Antibody Fv variants against rice cytochrome b5

The binder covers a largely helical surface on the heme-binding domain of rice cytochrome b5, where hydrophobic side chains and histidine-bearing loops lie beside a stretch rich in aspartate. All structures and outcomes here are computed rather than measured, with each ranking reflecting how a prediction rates that variant's interface.

Target sequence: KKVYTLEEVAKHNSKDDCWLIIGGKVYNVSKFLEDHPGGDDVLLSSTGKDATDDFEDVGHSTTARAMMDEYYVGDID

Starting Fv: VH: QVQLQESGPGLVKPSQTLSLTCSFSGFSSSSSSLTFGWIRQPSGKGLEWLAHILSGDIKRYNPSLKSRLTISKDTSKNQVSLKITSVTAADTAVYFCARLVSIPGVFSSWGQGTLVTVSS VL: DIQMTQSTSSLSASVGDRVTITCRASQSIKNSLNWYQQKPGKAVKLLIYWADSLLSGVPSRFSGSGSGTDYTLTISSLQQEDFATYFCQQTRGSTWTFGQGTKLEIK

In silico complex, binder last:
């Protein structure tokens, strides 16, 4: 289990290397973008930073949250 | 509780410019992602995406309408605006603004809509 | 552009029925599909995203399924409050397009 700093996460803000923070956890969503290429500008607008409030505004199901586990890479410091 | 309220002219004559405003509130104080879209619906018809505006003032337009559309955001006034130039009867519709959320890529909260009629 | 087709524009059913609404994309959209509910006089409501992910607070009788080009919204036991028009929307392409909608009418 890896722990990342905000500065380290912020470096990952491009289409090929896209990370975000939700609820203290760090996700590499680059593979998600490969499957959803038409939404890349929308998703990239939130990457490299803490997206917890924006993510939680939607009211995700437990199933959707479990699907995010596939992209998990570590925790934020 | 995000709230969105559209405001428009009600009636516009052909060839004029249609201007729409969406007032938004209820965003968390820590939210940096104020992203929105505009969607319209002609009477008895389906929904048509028009435009969206993202963080950093990044804009995307429906290509079939792109030459006539301008989307803008004024965060100091808590407003998102859409202009449509050279309107015709085909632009008669209910116009909605909506909150765009990047993950999962959805319009999560919608306004009630405002009817705009293009008529001589 | 990716076209979204809802082949049924209007559907009649009774309370308690199982209802299926279909949506077809002109090319594969890899589960980048949302379902919305619209009732007269009310704001449009998001029900499902990523084809089958049900939003918290949406009744469990709603479910989504499908893959590739063919997607469905199912209501397992129709309730009086489910009378509405349902729209699919794809977000795979850079132009986000909606189906033309399916109006669900109660007999």
């Amino acid at each position: 289990k890896k722990v990342y700093t905000l500065e380290e996460v912020a470096k990952h803000n491009s289409k090929d290397d896209c990370w975000l923070i939700i609820g203290g956890k760090v996700y590499n969503v680059s593979k998600f973008l490969e499957d959803h290429p038409g939404g890349d500008d929308v998703l990239l607008s939130s990457t490299g930073k803490d997206a917890t409030d924006d993510f939680e505004d939607v009211g995700h199901s437990t199933t959707a949250r479990a699907m995010m586990d596939e992209y998990y890479v570590g925790d934020i410091d | 509780q995000v709230q969105l309220q559209e405001s428009g002219p009600g009636l516009v004559k052909p060839s004029q410019t249609l201007s729409l405003t969406c007032s938004f509130s209820g965003f968390s104080s820590s939210s940096s992602s104020l992203t929105f879209g505009w969607i319209r619906q002609p009477s008895g018809k389906g929904l048509e995406w028009l435009a969206h505006i993202l963080s950093g003032d990044i804009k995307r337009y429906n290509p079939s309408l792109k030459s006539r559309l301008t989307i803008s955001k004024d965060t100091s006034k808590n407003q998102v605006s859409l202009k449509i130039t050279s309107v015709t009867a085909a632009d008669t519709a209910v116009y909605f603004c909506a909150r765009l959320v990047s993950i999962p890529g959805v319009f999560s909260s919608w306004g009630q809509g405002t009817l705009v009629t293009v008529s001589s | 552009d990716i076209q979204m087709t809802q082949s049924t524009s209007s559907l009649s059913a009774s309370v308690g029925d199982r209802v299926t609404i279909t949506c077809r994309a002109s090319q594969s959209i890899k589960n980048s599909l949302n379902w919305y509910q619209q009732k007269p006089g009310k704001a449009v409501k998001l029900l499902i995203y990523w084809a089958d992910s049900l939003l918290s607070g949406v009744p469990s009788r709603f479910s989504g399924s499908g893959s590739g080009t063919d997607y469905t919204l199912t209501i397992s036991s129709l309730q009086q409050e489910d009378f509405a028009t349902y729209f699919c929307q794809q977000t795979r392409g850079s132009t986000w397009t909606f189906g033309q909608g399916t109006k669900l009418e109660i007999k």

Binder residues carry HC or LC for the heavy or light chain and are numbered sequentially along each chain. Residues without a prefix belong to the target.

In the starting model, CDR-H3 lies against L20, V42, L43, F55 and V58. HC R99 forms salt bridges with D54 and D57, HC R60 pairs with D41, and LC W50 rests on F32 and M67. Each candidate is made from and compared with the baseline, the best design so far, and its change is carried forward only if it ranks better.

1. LC S32A leaves predicted binding unchanged. The CDR-L1 serine touches H36 and hydrogen-bonds to it, whereas alanine has no hydroxyl and rests on P37. LC W50 also gains contact with P37, so new packing may offset the lost bond.

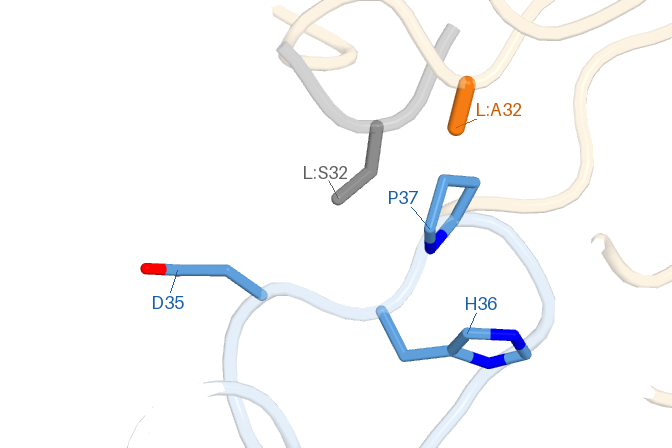
LC S32A is shown with the old side chain in gray, the new one in orange and target D35, H36 and P37 in blue. Only one of the repeated predictions is pictured each time, with dashes for its possible hydrogen bonds; the text goes by what most predictions agree on, which may be fewer bonds.

2. LC S53V ranks level with the baseline. This CDR-L2 serine only grazes A64 and M67, and valine merely brushes A64. The position seems too peripheral for a more hydrophobic side chain to matter.

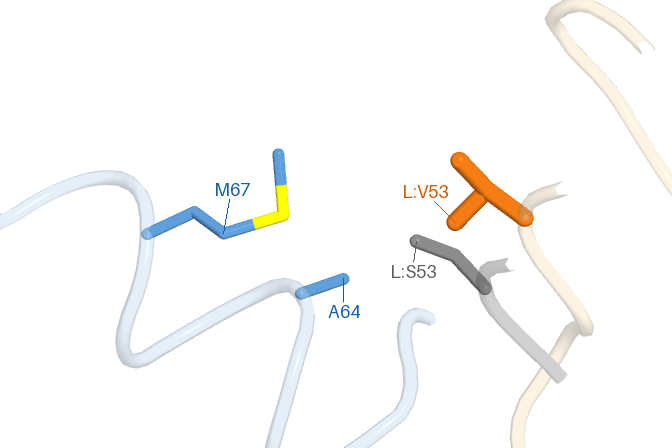
LC S53V beside target A64 and M67.

3. HC S102L reduces predicted binding. In CDR-H3, the serine sits against V42 and hydrogen-bonds to S46. Leucine cannot make that side-chain bond and may be too bulky, but the variant is not placed reliably enough to read its contacts.

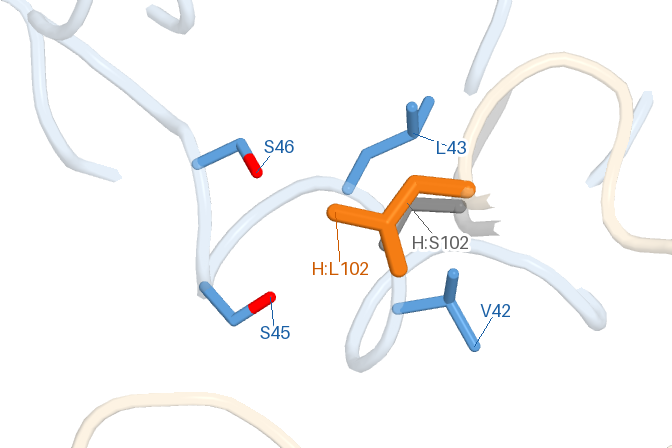
HC S102L with target V42, L43, S45 and S46.

4. With HC P104N, predicted affinity holds steady. The CDR-H3 proline contacts V58 and H60, while asparagine keeps only V58. The HC I103 backbone gains a hydrogen bond to H36 as HC S102 loses its bond to S46, which suggests a roughly even trade.

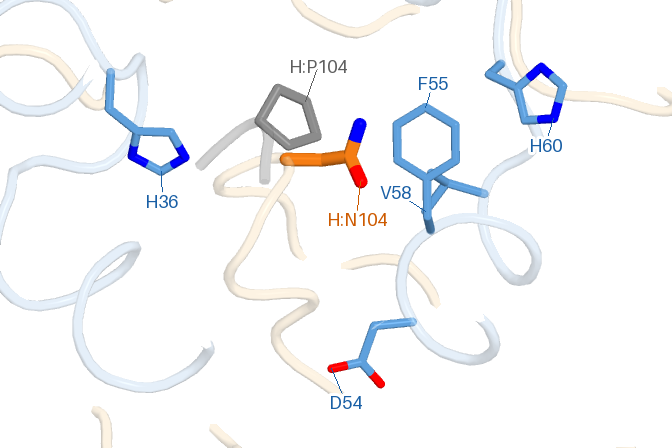
HC P104N among target H36, V58 and H60.

5. HC H52M makes no appreciable difference to the ranking. The CDR-H2 histidine lies at the fringe of D41 and V42, and methionine only skims V42. Neither side chain appears to contribute much directly.

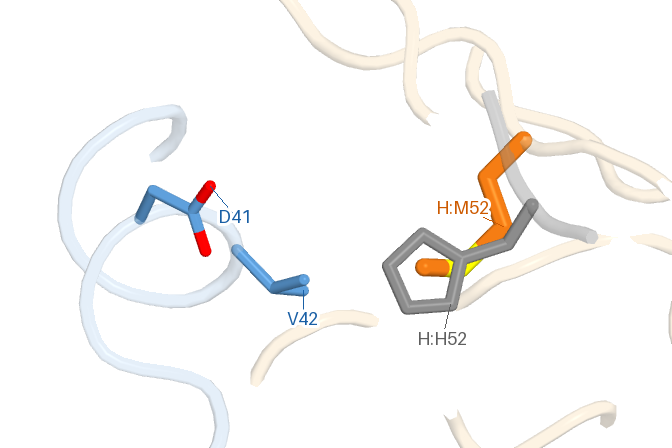
HC H52M near target D41 and V42.

6. Predicted binding is unchanged by LC S56T. Threonine preserves this CDR-L2 residue's packing and backbone hydrogen bond with G59, and adds a side-chain bond to the G59 backbone. LC S32 loses its bond to H36, possibly cancelling the gain.

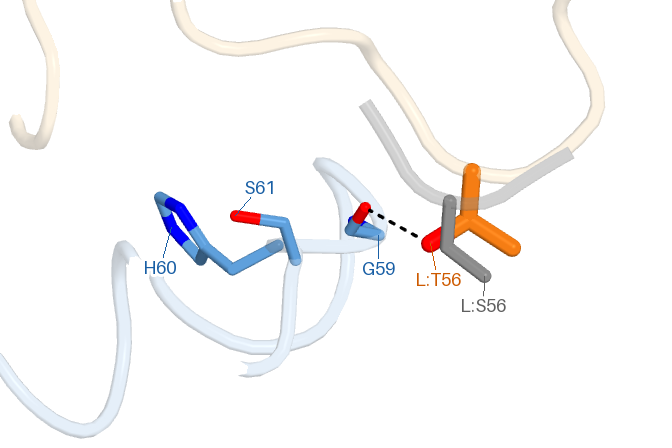
LC S56T alongside target G59, H60 and S61.

7. LC W96N ranks about the same as the baseline. The CDR-L3 tryptophan leans on V42, while the smaller asparagine finds no lasting contact. That packing appears dispensable here, perhaps because HC S102 now reaches L43 and HC S32 bonds to the D50 backbone.

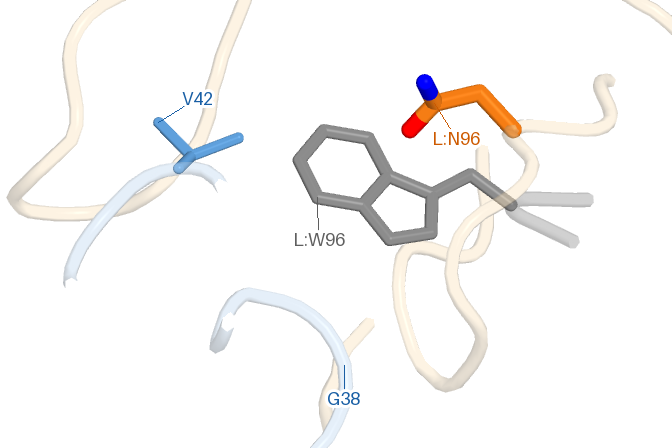
LC W96N with target G38 and V42.

8. HC P104A improves predicted binding and becomes the baseline. Alanine keeps proline's contact with V58, gives up H60, and the binder shifts on the target. New hydrogen bonds join the HC S33 backbone to D54, HC S55 to K49 and the HC I103 backbone to H36, while light-chain bonds to H36 and H60 are lost. Asparagine brought no gain here, so removing proline is not enough; alanine's small size may be what permits the new fit.

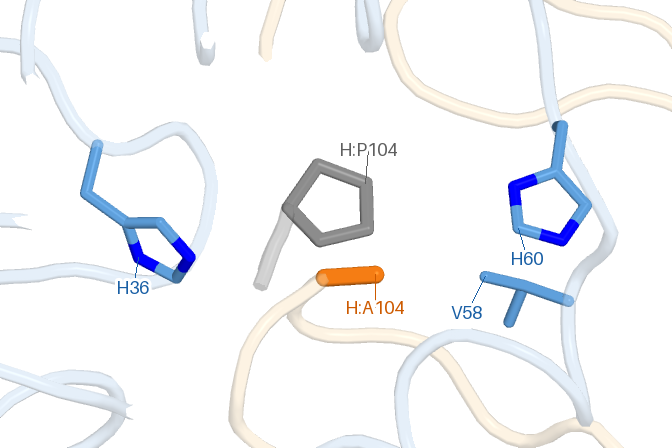
HC P104A next to target H36, V58 and H60.

9. HC L54S is expected to be a weaker binder. The CDR-H2 leucine covers V42 and S45, and a small polar serine probably cannot replace that nonpolar surface. The variant's position on the target is uncertain, so its contacts cannot confirm this.

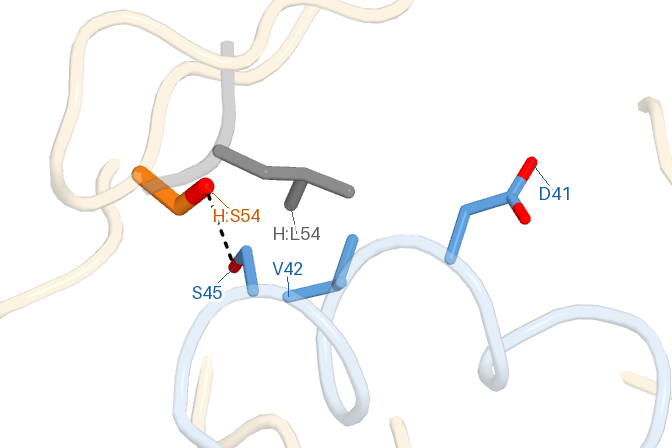
HC L54S with target D41, V42 and S45.

10. LC N31S leaves predicted affinity where it was. Neither asparagine nor serine holds a consistent target contact from this CDR-L1 position, which fits the neutral result.

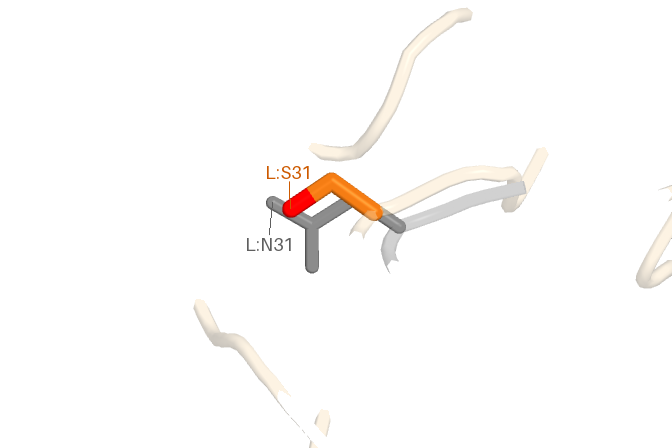
LC N31S, with no target residue near enough to draw.

11. HC S31N does not move the ranking. The CDR-H1 serine lightly touches D50 and D53, and asparagine only brushes D50. Exchanging these polar side chains apparently alters little at so loose a contact.

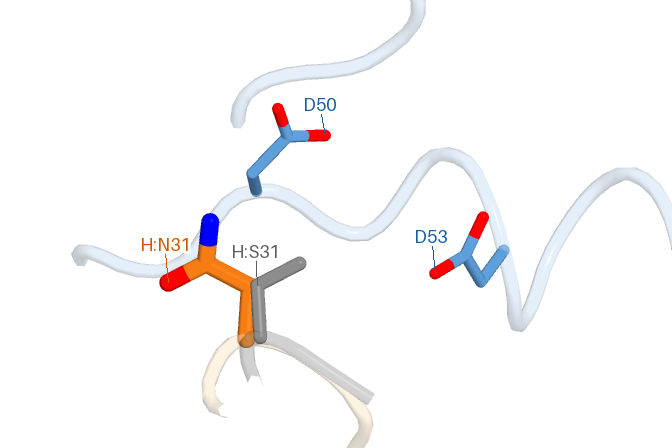
HC S31N near target D50 and D53.

12. Predicted affinity increases with HC V101N, and the change is kept. The CDR-H3 valine lies against D54 and V58. Asparagine retains V58 and hydrogen-bonds to D57 and the D54 backbone, while HC S108 also gains a bond to D57. An amide that donates hydrogen bonds probably suits this acidic patch better than a hydrocarbon does.

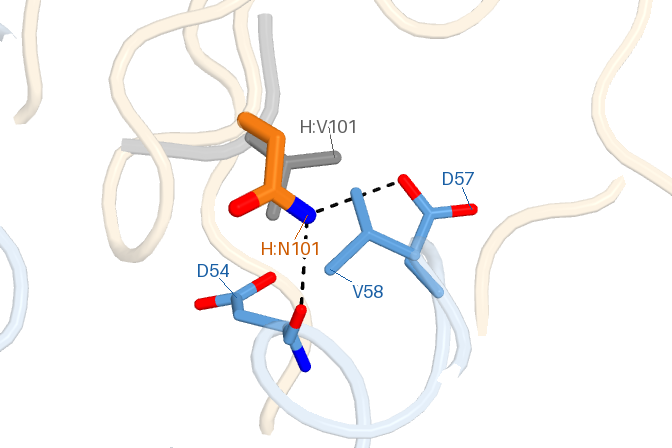
HC V101N beside target D54, D57 and V58.

13. HC T35I ranks better and joins the baseline. Threonine in CDR-H1 scarcely reaches S45, whereas isoleucine packs against it. HC S33 and the HC S55 backbone also engage S45, although HC S32 loses a bond to D53. The larger nonpolar side chain plausibly fills a gap.

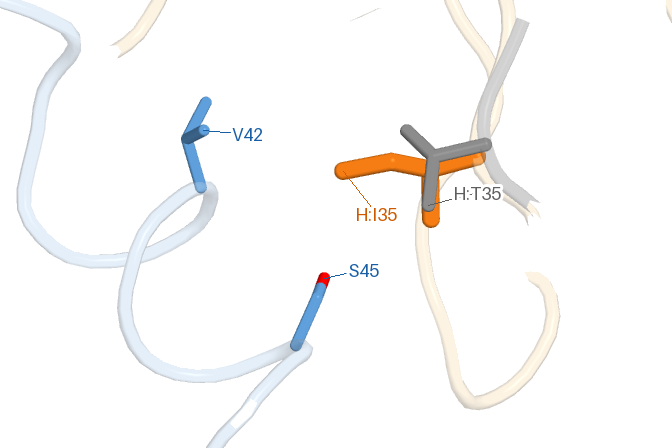
HC T35I with target V42 and S45.

14. HC I103L is expected to be a stronger binder and is carried forward. Leucine keeps this CDR-H3 position's backbone bond to H36 and its packing with D54 and F55, but leaves H60. Elsewhere, HC R99 gains a salt bridge to D53 and HC S28 settles against the same aspartate. Since the side chains are isomers, the benefit may come from how their branching seats the loop.

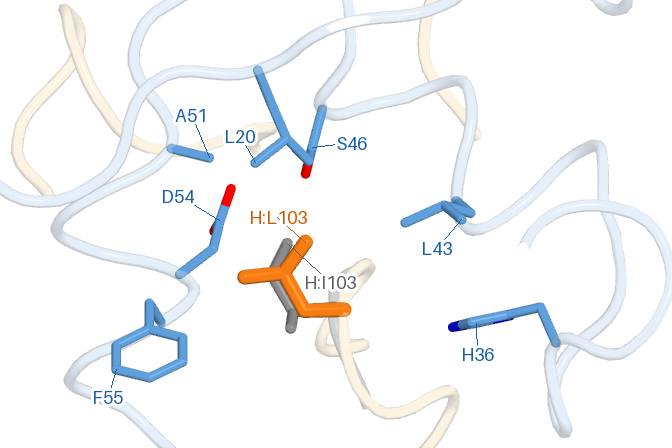
HC I103L among target L20, H36, L43, D54 and F55.

15. Predicted affinity decreases with HC S33F. The CDR-H1 serine touches S45 and bonds through its backbone to D54. Phenylalanine instead spreads across S46, K49, D50, A51 and D54, but HC S28 and HC S31 lose contacts around D50 and D53. The ring seems to gain its packing at the expense of the surrounding loop.

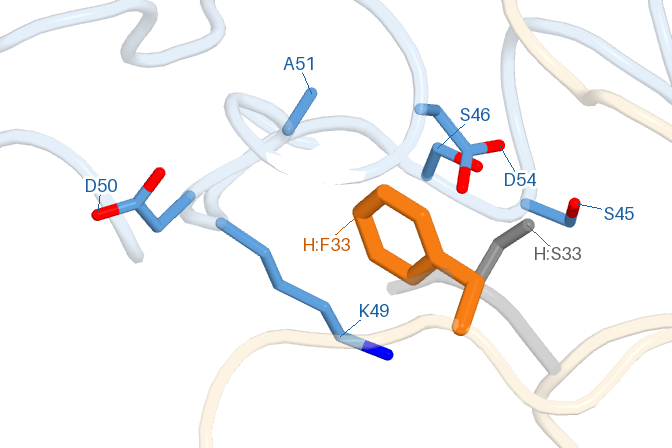
HC S33F with target S45, S46, K49, D50, A51 and D54.

16. HC G105S ranks far worse. The CDR-H3 glycine just skirts H36, G38 and V42. Serine adds a hydrogen bond to the G39 backbone, yet the CDR-H1 contacts with D50 and D53 rearrange. The contacts do not explain so large a drop; the loop may need glycine's small size or backbone freedom.

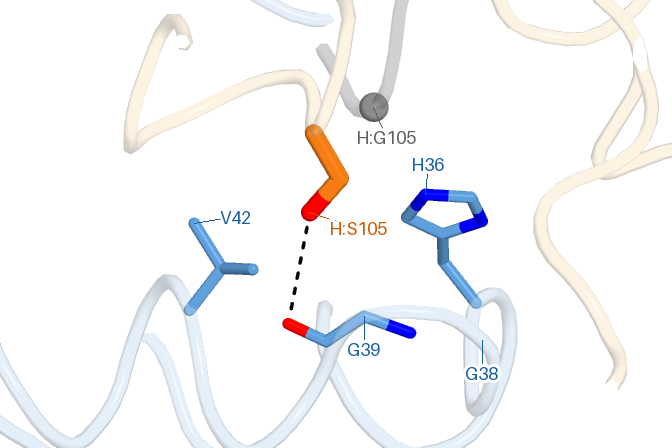
HC G105S near target H36, G38, G39 and V42.

17. HC S102K sharply reduces predicted binding. In this baseline, the serine touches V42, hydrogen-bonds to S46 and D54, and reaches H36 through its backbone. Lysine forms a salt bridge with D54, but the binder moves and the residue loses V42 and H36. Together with the leucine result, this suggests a site too tight for a large side chain, even one of complementary charge.

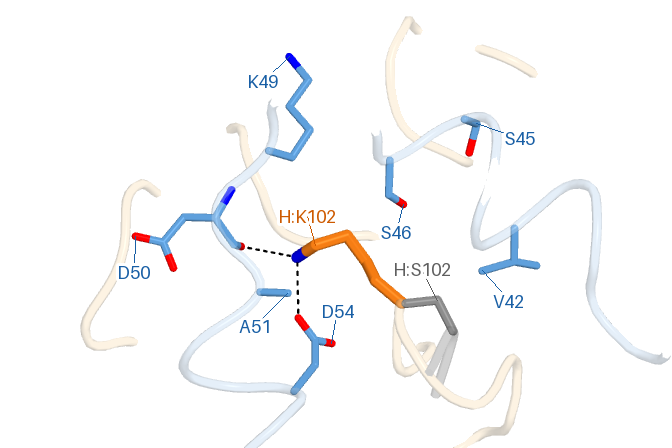
HC S102K among target V42, S46, D50, A51 and D54.

18. HC S28N leaves predicted binding essentially unchanged. The CDR-H1 serine rests on D53, which asparagine hardly touches. HC R99 loses its salt bridge to D53 while HC S31 gains a hydrogen bond and packing there, possibly compensating.

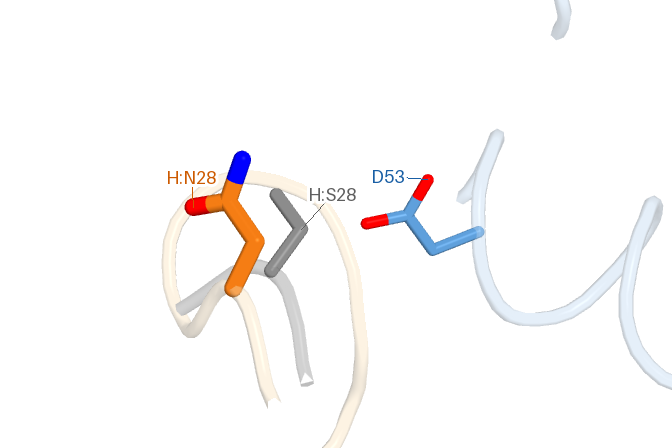
HC S28N beside target D53.

The best design overall is candidate 14, which carries HC T35I/V101N/I103L/P104A with the starting light chain. It ranks far better than the start, and its interface is predicted with confidence.

Final Fv: VH: QVQLQESGPGLVKPSQTLSLTCSFSGFSSSSSSLIFGWIRQPSGKGLEWLAHILSGDIKRYNPSLKSRLTISKDTSKNQVSLKITSVTAADTAVYFCARLNSLAGVFSSWGQGTLVTVSS VL: DIQMTQSTSSLSASVGDRVTITCRASQSIKNSLNWYQQKPGKAVKLLIYWADSLLSGVPSRFSGSGSGTDYTLTISSLQQEDFATYFCQQTRGSTWTFGQGTKLEIK

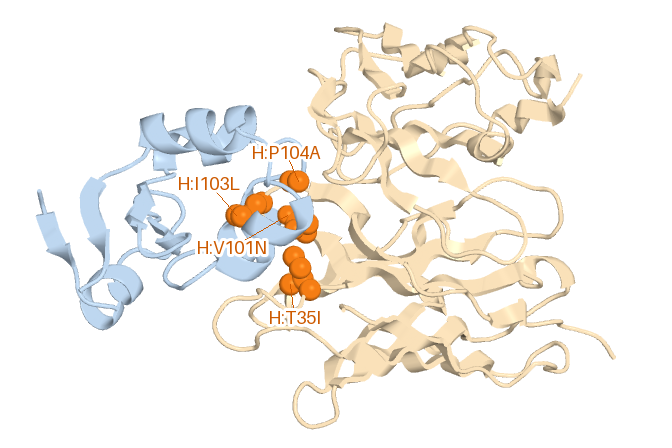
The whole final complex shows the target in pale blue, the binder in pale orange and the side chains that differ from the start as orange spheres.

For this target, the predictions favor a CDR-H3 that combines nonpolar packing with hydrogen-bond donors facing the aspartates. That means asparagine at HC 101 for D54 and D57, a small serine at HC 102 beside V42 and S46, leucine at HC 103 against F55, alanine at HC 104 on V58, and glycine at HC 105. Around that loop, they favor aliphatic side chains over V42 and S45, supplied by HC L54 and HC I35. The salt bridges of HC R60 and HC R99 and the aromatic packing of LC W50 also feature in the modelled interface, though no candidate changes those residues.

The changes tried in the light chain and at HC 28, HC 31 and HC 52 have little predicted effect. The predictions argue against bulk at HC 33 or HC 102, even a small side chain at HC 105, and a small polar replacement for HC L54. A new hydrogen bond, salt bridge or packing contact is no assurance of better predicted binding when it disturbs the fit of the neighboring loops.